User: The target is a DUF4189 domain-containing protein from Alteromonadales: MNKFKVVILVAVSFLFGCASTQEAPENLDKYSRNVKATFASYKSITKPHKAFAVAKFNRRDFSGFGYSYPTIKQAENRAIDECQERALKYRDDIKCFIYHSE

The starting design is a 64-residue minibinder: QYYDAVEEKYFGNEADFKAFVDELEADPDRDVDVHGHPDGDEIEYLILVDDGDKKVKYEVRVRR

In silico complex, binder last:
């Protein structure tokens, strides 16, 4: 036989567990009041490019945003960096996702 | 729906700003979100504080 069959069996078992990981949310309805309020302030920013990132953590959810960057990617990087910095104060397994950018 | 109060603050140095934020964060029942954007010699901060009862927005500038 070949190693391919053994690899597939192990990968299938672990992939199902990993495939149920977190995704970017479709809306902020279940997020804290602070995250919703931060997003409202973010929406009012008129200085492109901008991006907003979020993470869910019980009642202490996190967000980050950037604005006035030369590219969307730079704004997204800032948003993720800010969100991750705050989340890391509590746990190292909280992952932030981009919710909006333009 | 968003804020019960909005406060404006200026700090002439980062140490005073850090002390302000540390005091806000000292209470474990407060949810404190700090968002910074560099702006030349200063950093513009938006800080949202929710203690379960009321929500305060701080618009802060800090000289760095």
């Amino acid at each position: 036989m070949n190693k391919f069959k053994v690899v597939i069996l192990v990968a299938v078992s672990f992939l199902f567990g990993c495939a149920s990981t977190q995704e970017a949310p479709e809306n902020l309805d279940k997020y804290s009041r602070n995250v919703k309020a931060t997003f409202a302030s973010y929406k009012s920013i008129t200085k492109p490019h901008k991006a907003f990132a979020v993470a869910k953590f019980n009642r202490r959810d996190f967000s980050g945003f950037g604005y006035s960057y030369p590219t969307i990617k730079q704004a997204e990087n800032r948003a993720i960096d800010e969100c991750q910095e705050r989340a890391l104060k509590y746990r190292d397994d909280i992952k932030c996702f981009i919710y909006h950018s333009e | 729906q968003y804020y019960d109060a909005v406060e404006e603050k200026y700090f002439g140095n980062e140490a005073d700003f850090k002390a302000f934020v540390d005091e806000l964060e000292a209470d474990p029942d407060r949810d404190v979100d700090v968002h910074g954007h560099p702006d030349g010699d200063e950093i513009e901060y938006l800080i949202l504080v929710d203690d379960g009862d009321k929500k305060v927005k701080y618009e802060v500038r800090v000289r760095r």

Where is the site?

Reply: It spans the target's helical residues from Arg33 to Ser41 and Arg78 to Lys89, a loop around Arg60, and a strand from Ser63 to Tyr67. All structures and binding outcomes here are computed, not measured.

User: Does replacing the binder's Lys55 with Leu outperform the starting design?

Reply: Yes, by a large predicted margin. The starting design has no reliable docked position, whereas Leu55, on strand 4, rests against target Arg33. Leucine probably suits the hydrocarbon stretch of arginine, whose charge would repel lysine. This variant becomes the working design.

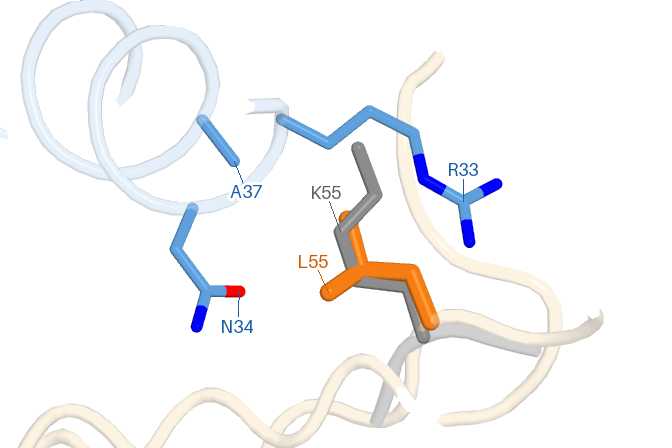
Lys55 to Leu near target Arg33, Asn34 and Ala37, with the old side chain gray, the new one orange and target residues blue. Throughout, dashed lines are the polar contacts of just the one model drawn; a bond that most other predictions lack is treated as absent in the text.

User: Does Asp33 to Glu, on strand 2, reduce the binder's hold?

Reply: Yes, the predicted hold is reduced. Both residues touch target Asn34, and Glu adds a hydrogen bond to target Ser63. However, binder Asp31 loses a hydrogen bond to Asn34 and binder Leu48 stops packing there, so the longer side chain may unsettle its neighbors. Asp33 stays.

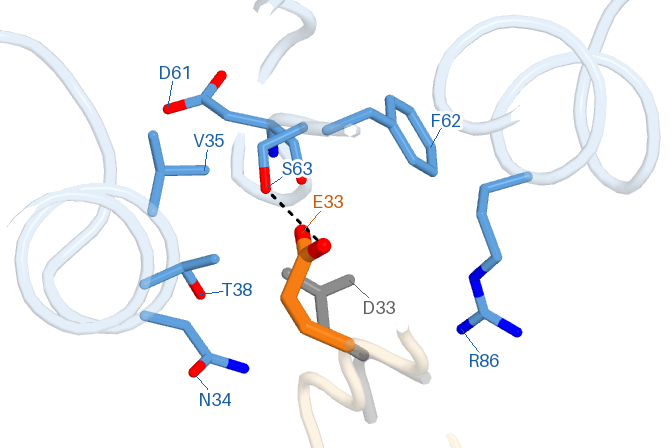
Asp33 to Glu, with target residues including Asn34 and Ser63.

User: Does Glu25 to Thr, in helix 1, tighten or loosen the complex?

Reply: It loosens the modelled complex. Glu25 forms salt bridges with target Arg86 and Lys89, while Thr makes no lasting contact, presumably because it is short and uncharged. Binder Asp31 also loses a hydrogen bond to target Asn34. Glu25 is kept.

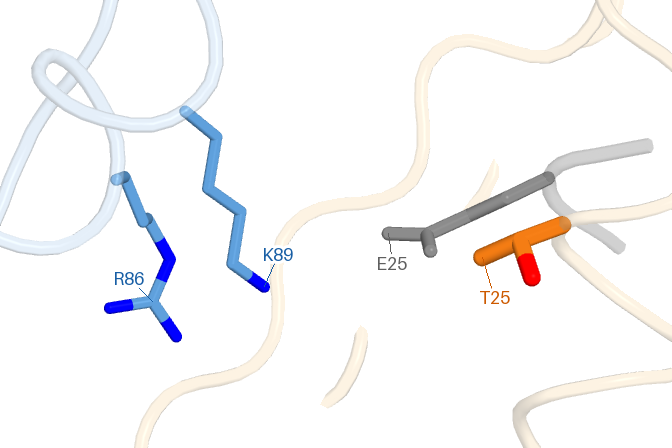
Glu25 to Thr beside target Arg86 and Lys89.

User: What does His35 to Gln, on strand 2, do to affinity?

Reply: It sharply reduces predicted affinity. His35 nestles among target Thr38, Ser63, Phe65 and Glu82, hydrogen bonding to Glu82. Gln bonds instead to target Arg86 and the Phe65 backbone, and the binder loses Glu25's salt bridge to Arg86 and Asp31's hydrogen bonds to target Asn34. The ring seems to fit better than a flexible amide, and it stays.

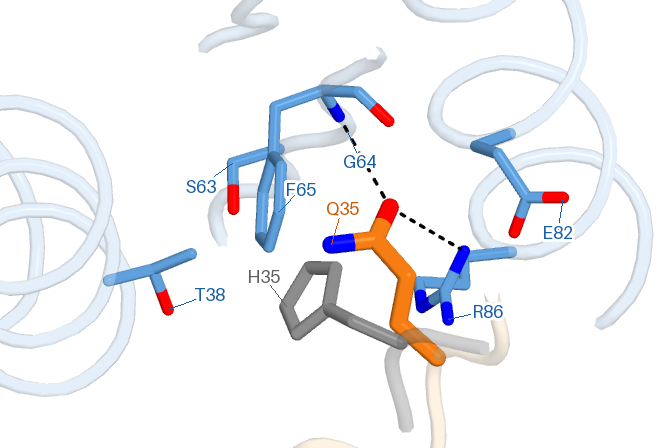
His35 to Gln among target Thr38, Ser63, Phe65, Glu82 and Arg86.

User: Is Asp50 to Asn, on strand 3, deleterious?

Reply: No, it is predicted to be about neutral. The salt bridge to target Arg33 goes, and Asn only grazes that residue and target Asn34. Binder Asp4 picks up a salt bridge to Arg33, which may compensate. The working design keeps Asp50.

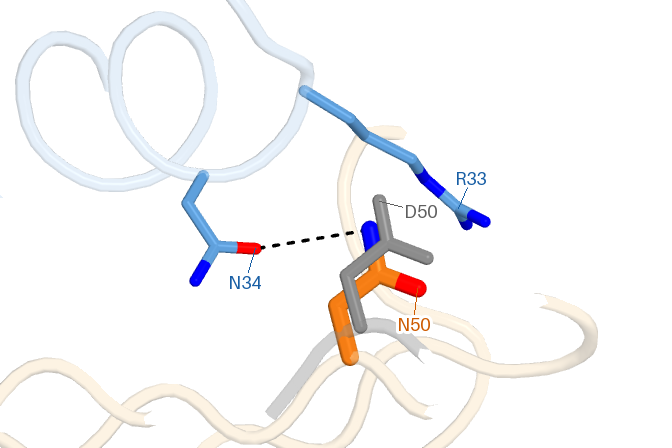
Asp50 to Asn near target Arg33 and Asn34.

User: What is the expected outcome of Leu48 to Met, also on strand 3?

Reply: Probably improved binding. Both residues pack against target Asn34, Ala37 and Thr38 and make a backbone hydrogen bond to Asn34. Binder Leu55 gains contact with Ala37, while binder Tyr3 loses a hydrogen bond to target Ser41. Flexible, unbranched methionine may settle more easily against this helix. Met48 joins the working design.

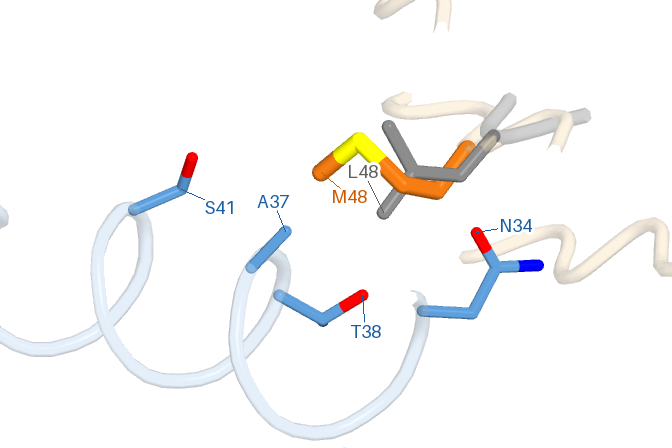
Leu48 to Met against target Asn34, Ala37, Thr38 and Ser41.

User: Does Arg30 to Glu, in a binder loop, outperform that design?

Reply: No, it underperforms in the prediction. Either residue merely brushes target Arg60, so the opposite charge brings no salt bridge. Binder Met48 loses its packing on target Asn34, but the local contacts offer no clear explanation. Arg30 remains.

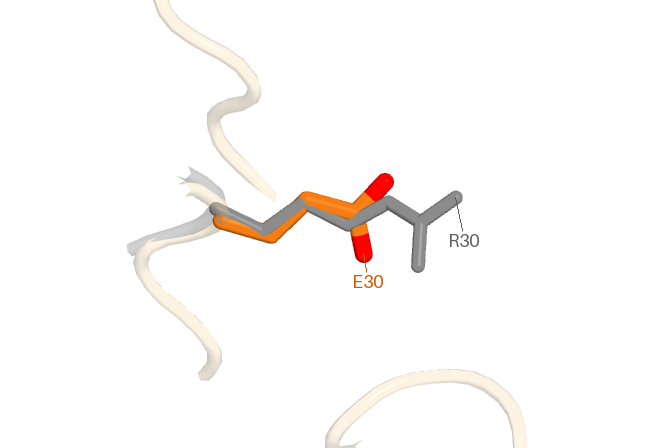
Arg30 to Glu, with no target residue close enough to be drawn.

User: Does Leu55 to Asp reduce the hold?

Reply: Yes, the computed hold is weaker. Asp forms a salt bridge with target Arg33 but gives up leucine's packing on that residue and target Ala37. Since leucine beats both lysine and aspartate, nonpolar contact appears more valuable here than either charge. Leu55 stays.

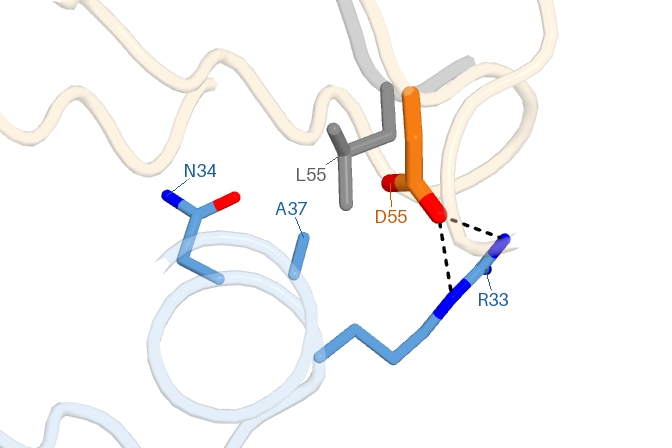
Leu55 to Asp near target Arg33, Asn34 and Ala37.

User: Does Gly36 to Asp, on strand 2, tighten or loosen the complex?

Reply: It loosens it in the model. The backbone hydrogen bonds to target Arg78 and Glu82 persist, and Asp adds a salt bridge to Arg78. It also puts a negative charge beside Glu82, and that repulsion may outweigh the gain. Gly36 is retained.

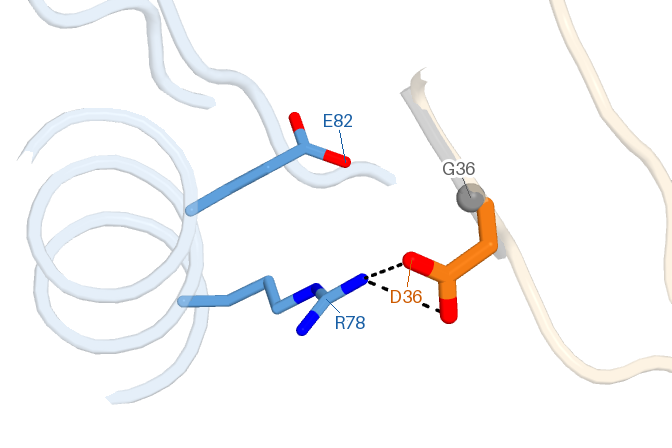
Gly36 to Asp beside target Arg78 and Glu82.

User: What does Asp50 to Glu do to affinity?

Reply: Predicted affinity falls steeply. Despite keeping the charge, Glu loses the salt bridge to target Arg33. Asn lost it harmlessly, so the extra length is the likelier problem: binder Asp31 also loses its packing and backbone bond with target Asn34, and binder His35 leaves target Ser63. Asp50 stays.

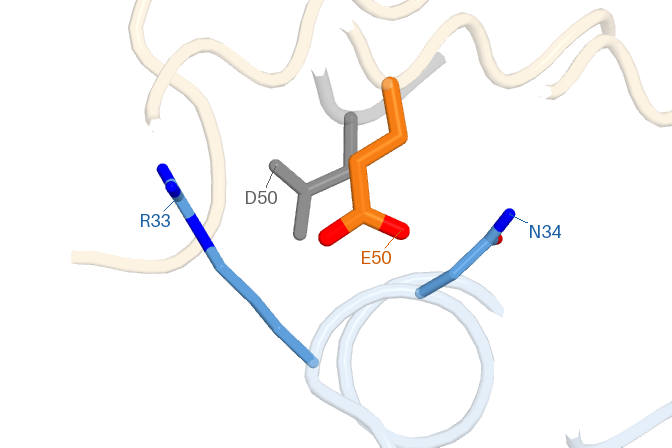
Asp50 to Glu near target Arg33 and Asn34.

User: Is Val49 to Ala, on strand 3, deleterious?

Reply: No, it is predicted to be advantageous. Both residues make only glancing contact with target Asn34. Binder Asp31 shifts its packing from Asn34 to target Arg60, and binder Leu55 leaves target Ala37. The benefit may be indirect, as these contacts do not account for it. Ala49 enters the working design.

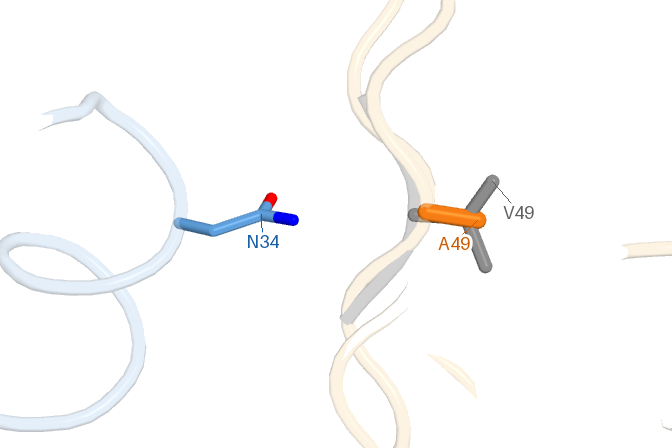
Val49 to Ala near target Asn34.

User: What is the expected outcome of Met48 to Ile?

Reply: Probably much diminished binding. Ile touches target Thr38 but loses methionine's packing on target Asn34 and Ala37 and the backbone bond to Asn34. The binder's links to target Arg60 through Pro28 and Arg30 also go, as does Glu25's salt bridge. Branching near the backbone may fit poorly here. Met48 is kept.

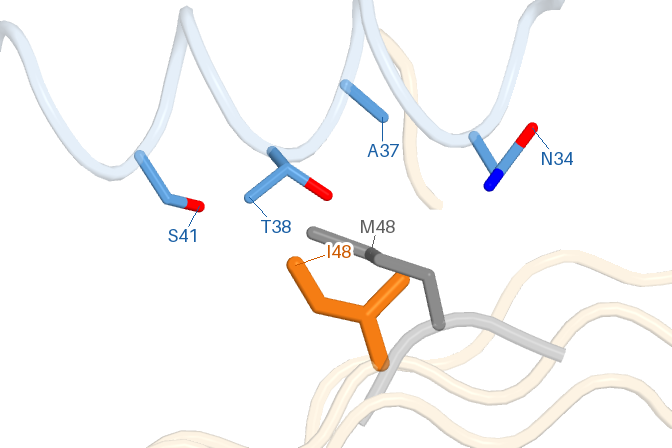
Met48 to Ile against target Asn34, Ala37, Thr38 and Ser41.

User: Does Tyr2 to Asn, in a binder loop, outperform the working design?

Reply: No, they are predicted to perform alike. Tyr2 lies on target Lys36, Ala37 and Ala40, while Asn has no persistent contact, suggesting that this packing contributes little. Tyr2 remains.

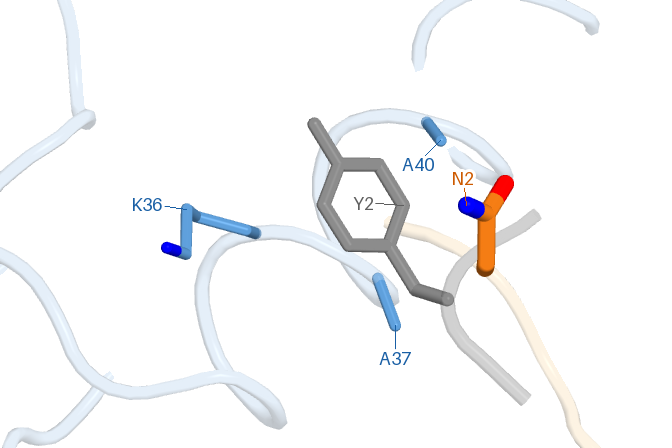
Tyr2 to Asn near target Lys36, Ala37 and Ala40.

User: With Met48 and Ala49 present, does Asp33 to Glu reduce the hold?

Reply: Yes, the predicted hold is greatly reduced. Glu again reaches target Ser63, but binder Asp31 loses a hydrogen bond to target Asn34, and binder Met48 stops packing on Asn34 and target Ala37. Reaching Ser63 seems to cost the contacts around Asn34 in both settings. Asp33 stays.

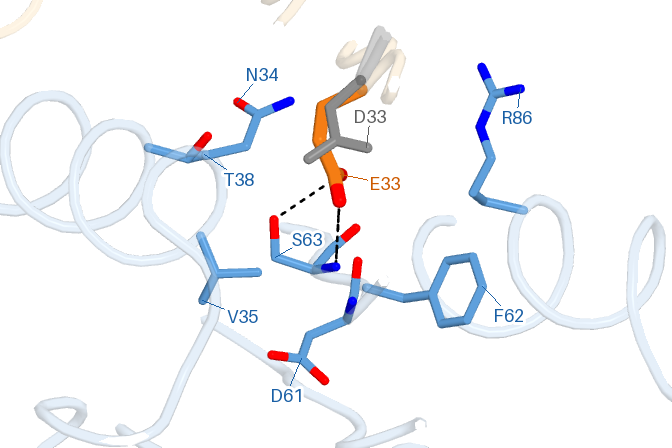
Asp33 to Glu, with target residues including Asn34, Thr38 and Ser63.

User: And does His35 to Gln tighten or loosen this complex?

Reply: It loosens the modelled complex considerably. Gln hydrogen bonds to target Ser63 and Phe65 but abandons target Thr38 and Glu82, and binder Gly36 loses its backbone bond to Glu82. Both Gln variants lack histidine's bond to Glu82 and its packing on Thr38, which points to their importance. His35 is retained.

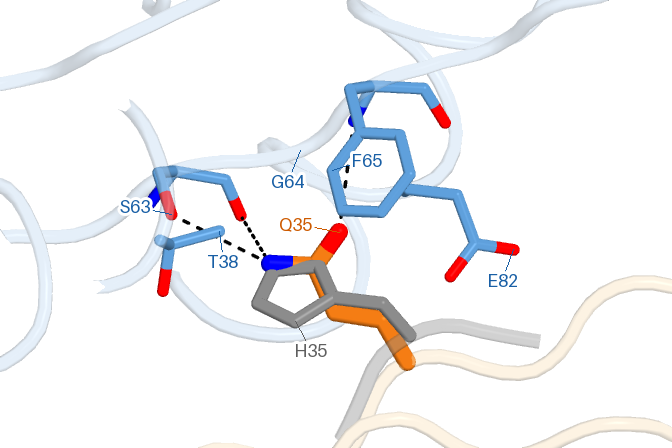
His35 to Gln among target Thr38, Ser63, Gly64, Phe65 and Glu82.

User: What does reverting Met48 to Leu do to affinity?

Reply: It reduces predicted affinity substantially. Leu packs on target Ala37 and Thr38 but loses both the packing and the backbone bond with target Asn34. It made those contacts alongside Val49, so its fit apparently depends on its surroundings. Methionine is favored in both settings and stays.

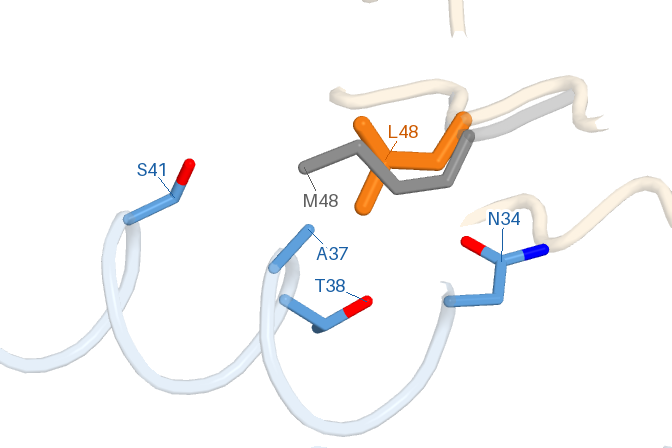
Met48 to Leu against target Asn34, Ala37, Thr38 and Ser41.

User: Is Gly36 to Arg deleterious?

Reply: No, it is about neutral in the prediction. The backbone bonds to target Arg78 and Glu82 survive, and Arg adds no salt bridge. There is evidently room for a side chain, which supports charge as the trouble with Asp. The working design keeps Gly36.

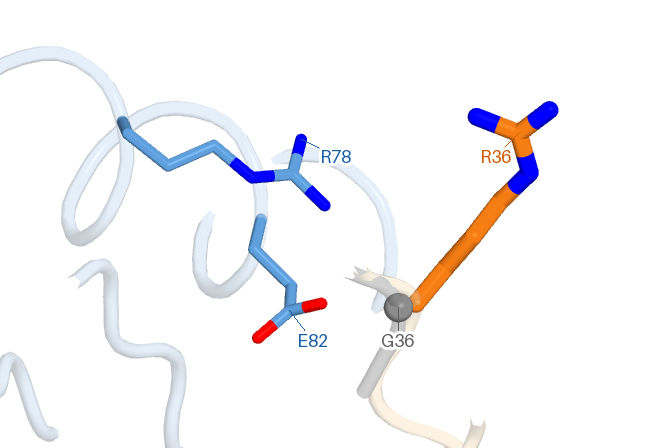
Gly36 to Arg beside target Arg78 and Glu82.

User: What is the expected outcome of Tyr2 to Gln?

Reply: Probably unchanged binding. Like Asn, Gln gives up the packing on target Lys36, Ala37 and Ala40 at no apparent cost. Tyr2 stays.

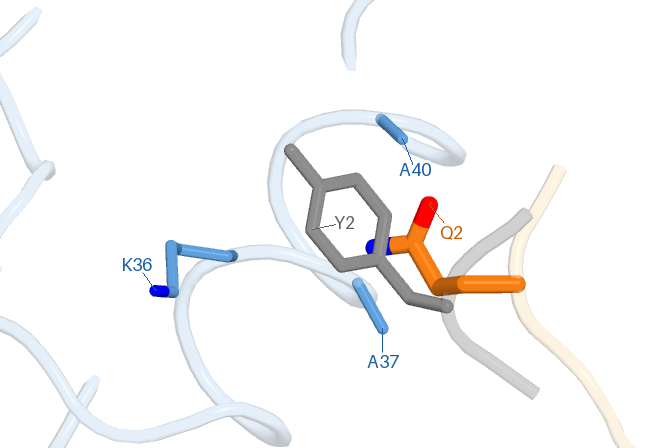
Tyr2 to Gln near target Lys36, Ala37 and Ala40.

User: Which design is best overall?

Reply: The one combining Lys55 to Leu, Leu48 to Met and Val49 to Ala, which has a confidently modelled interface and is predicted to bind far better than the start: QYYDAVEEKYFGNEADFKAFVDELEADPDRDVDVHGHPDGDEIEYLIMADDGDKLVKYEVRVRR

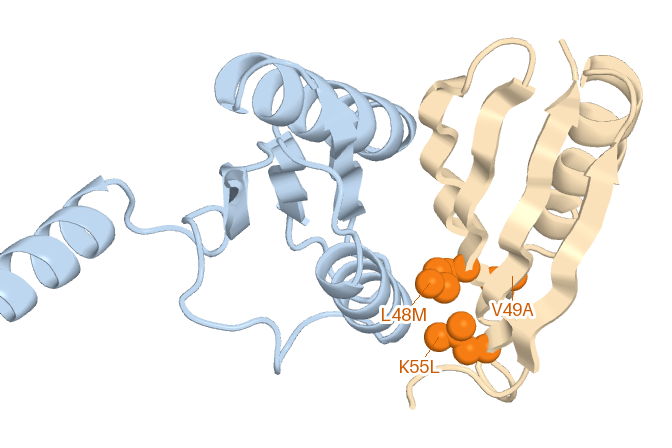
The final complex, with the target pale blue, the binder pale orange and the side chains that differ from the start as orange spheres.

User: What does this target want from a binder?

Reply: The predictions favor nonpolar side chains against the target's Arg33 to Ala37 stretch: leucine at binder position 55 and unbranched methionine at 48, with alanine preferred to valine at 49. They also favor histidine at 35, bonded to target Glu82, and glutamate at 25, paired with target Arg86. Binder Asp31's hydrogen bonds to target Asn34 weaken or vanish in several poorer variants and look worth preserving, while position 2 tolerates losing its ring.

The predictions disfavor lengthening the aspartates at binder positions 33 and 50, a charge at 55, branched residues at 48, and an acid at 30 or 36. A new salt bridge or hydrogen bond is no guarantee of better predicted binding, especially when it displaces existing packing.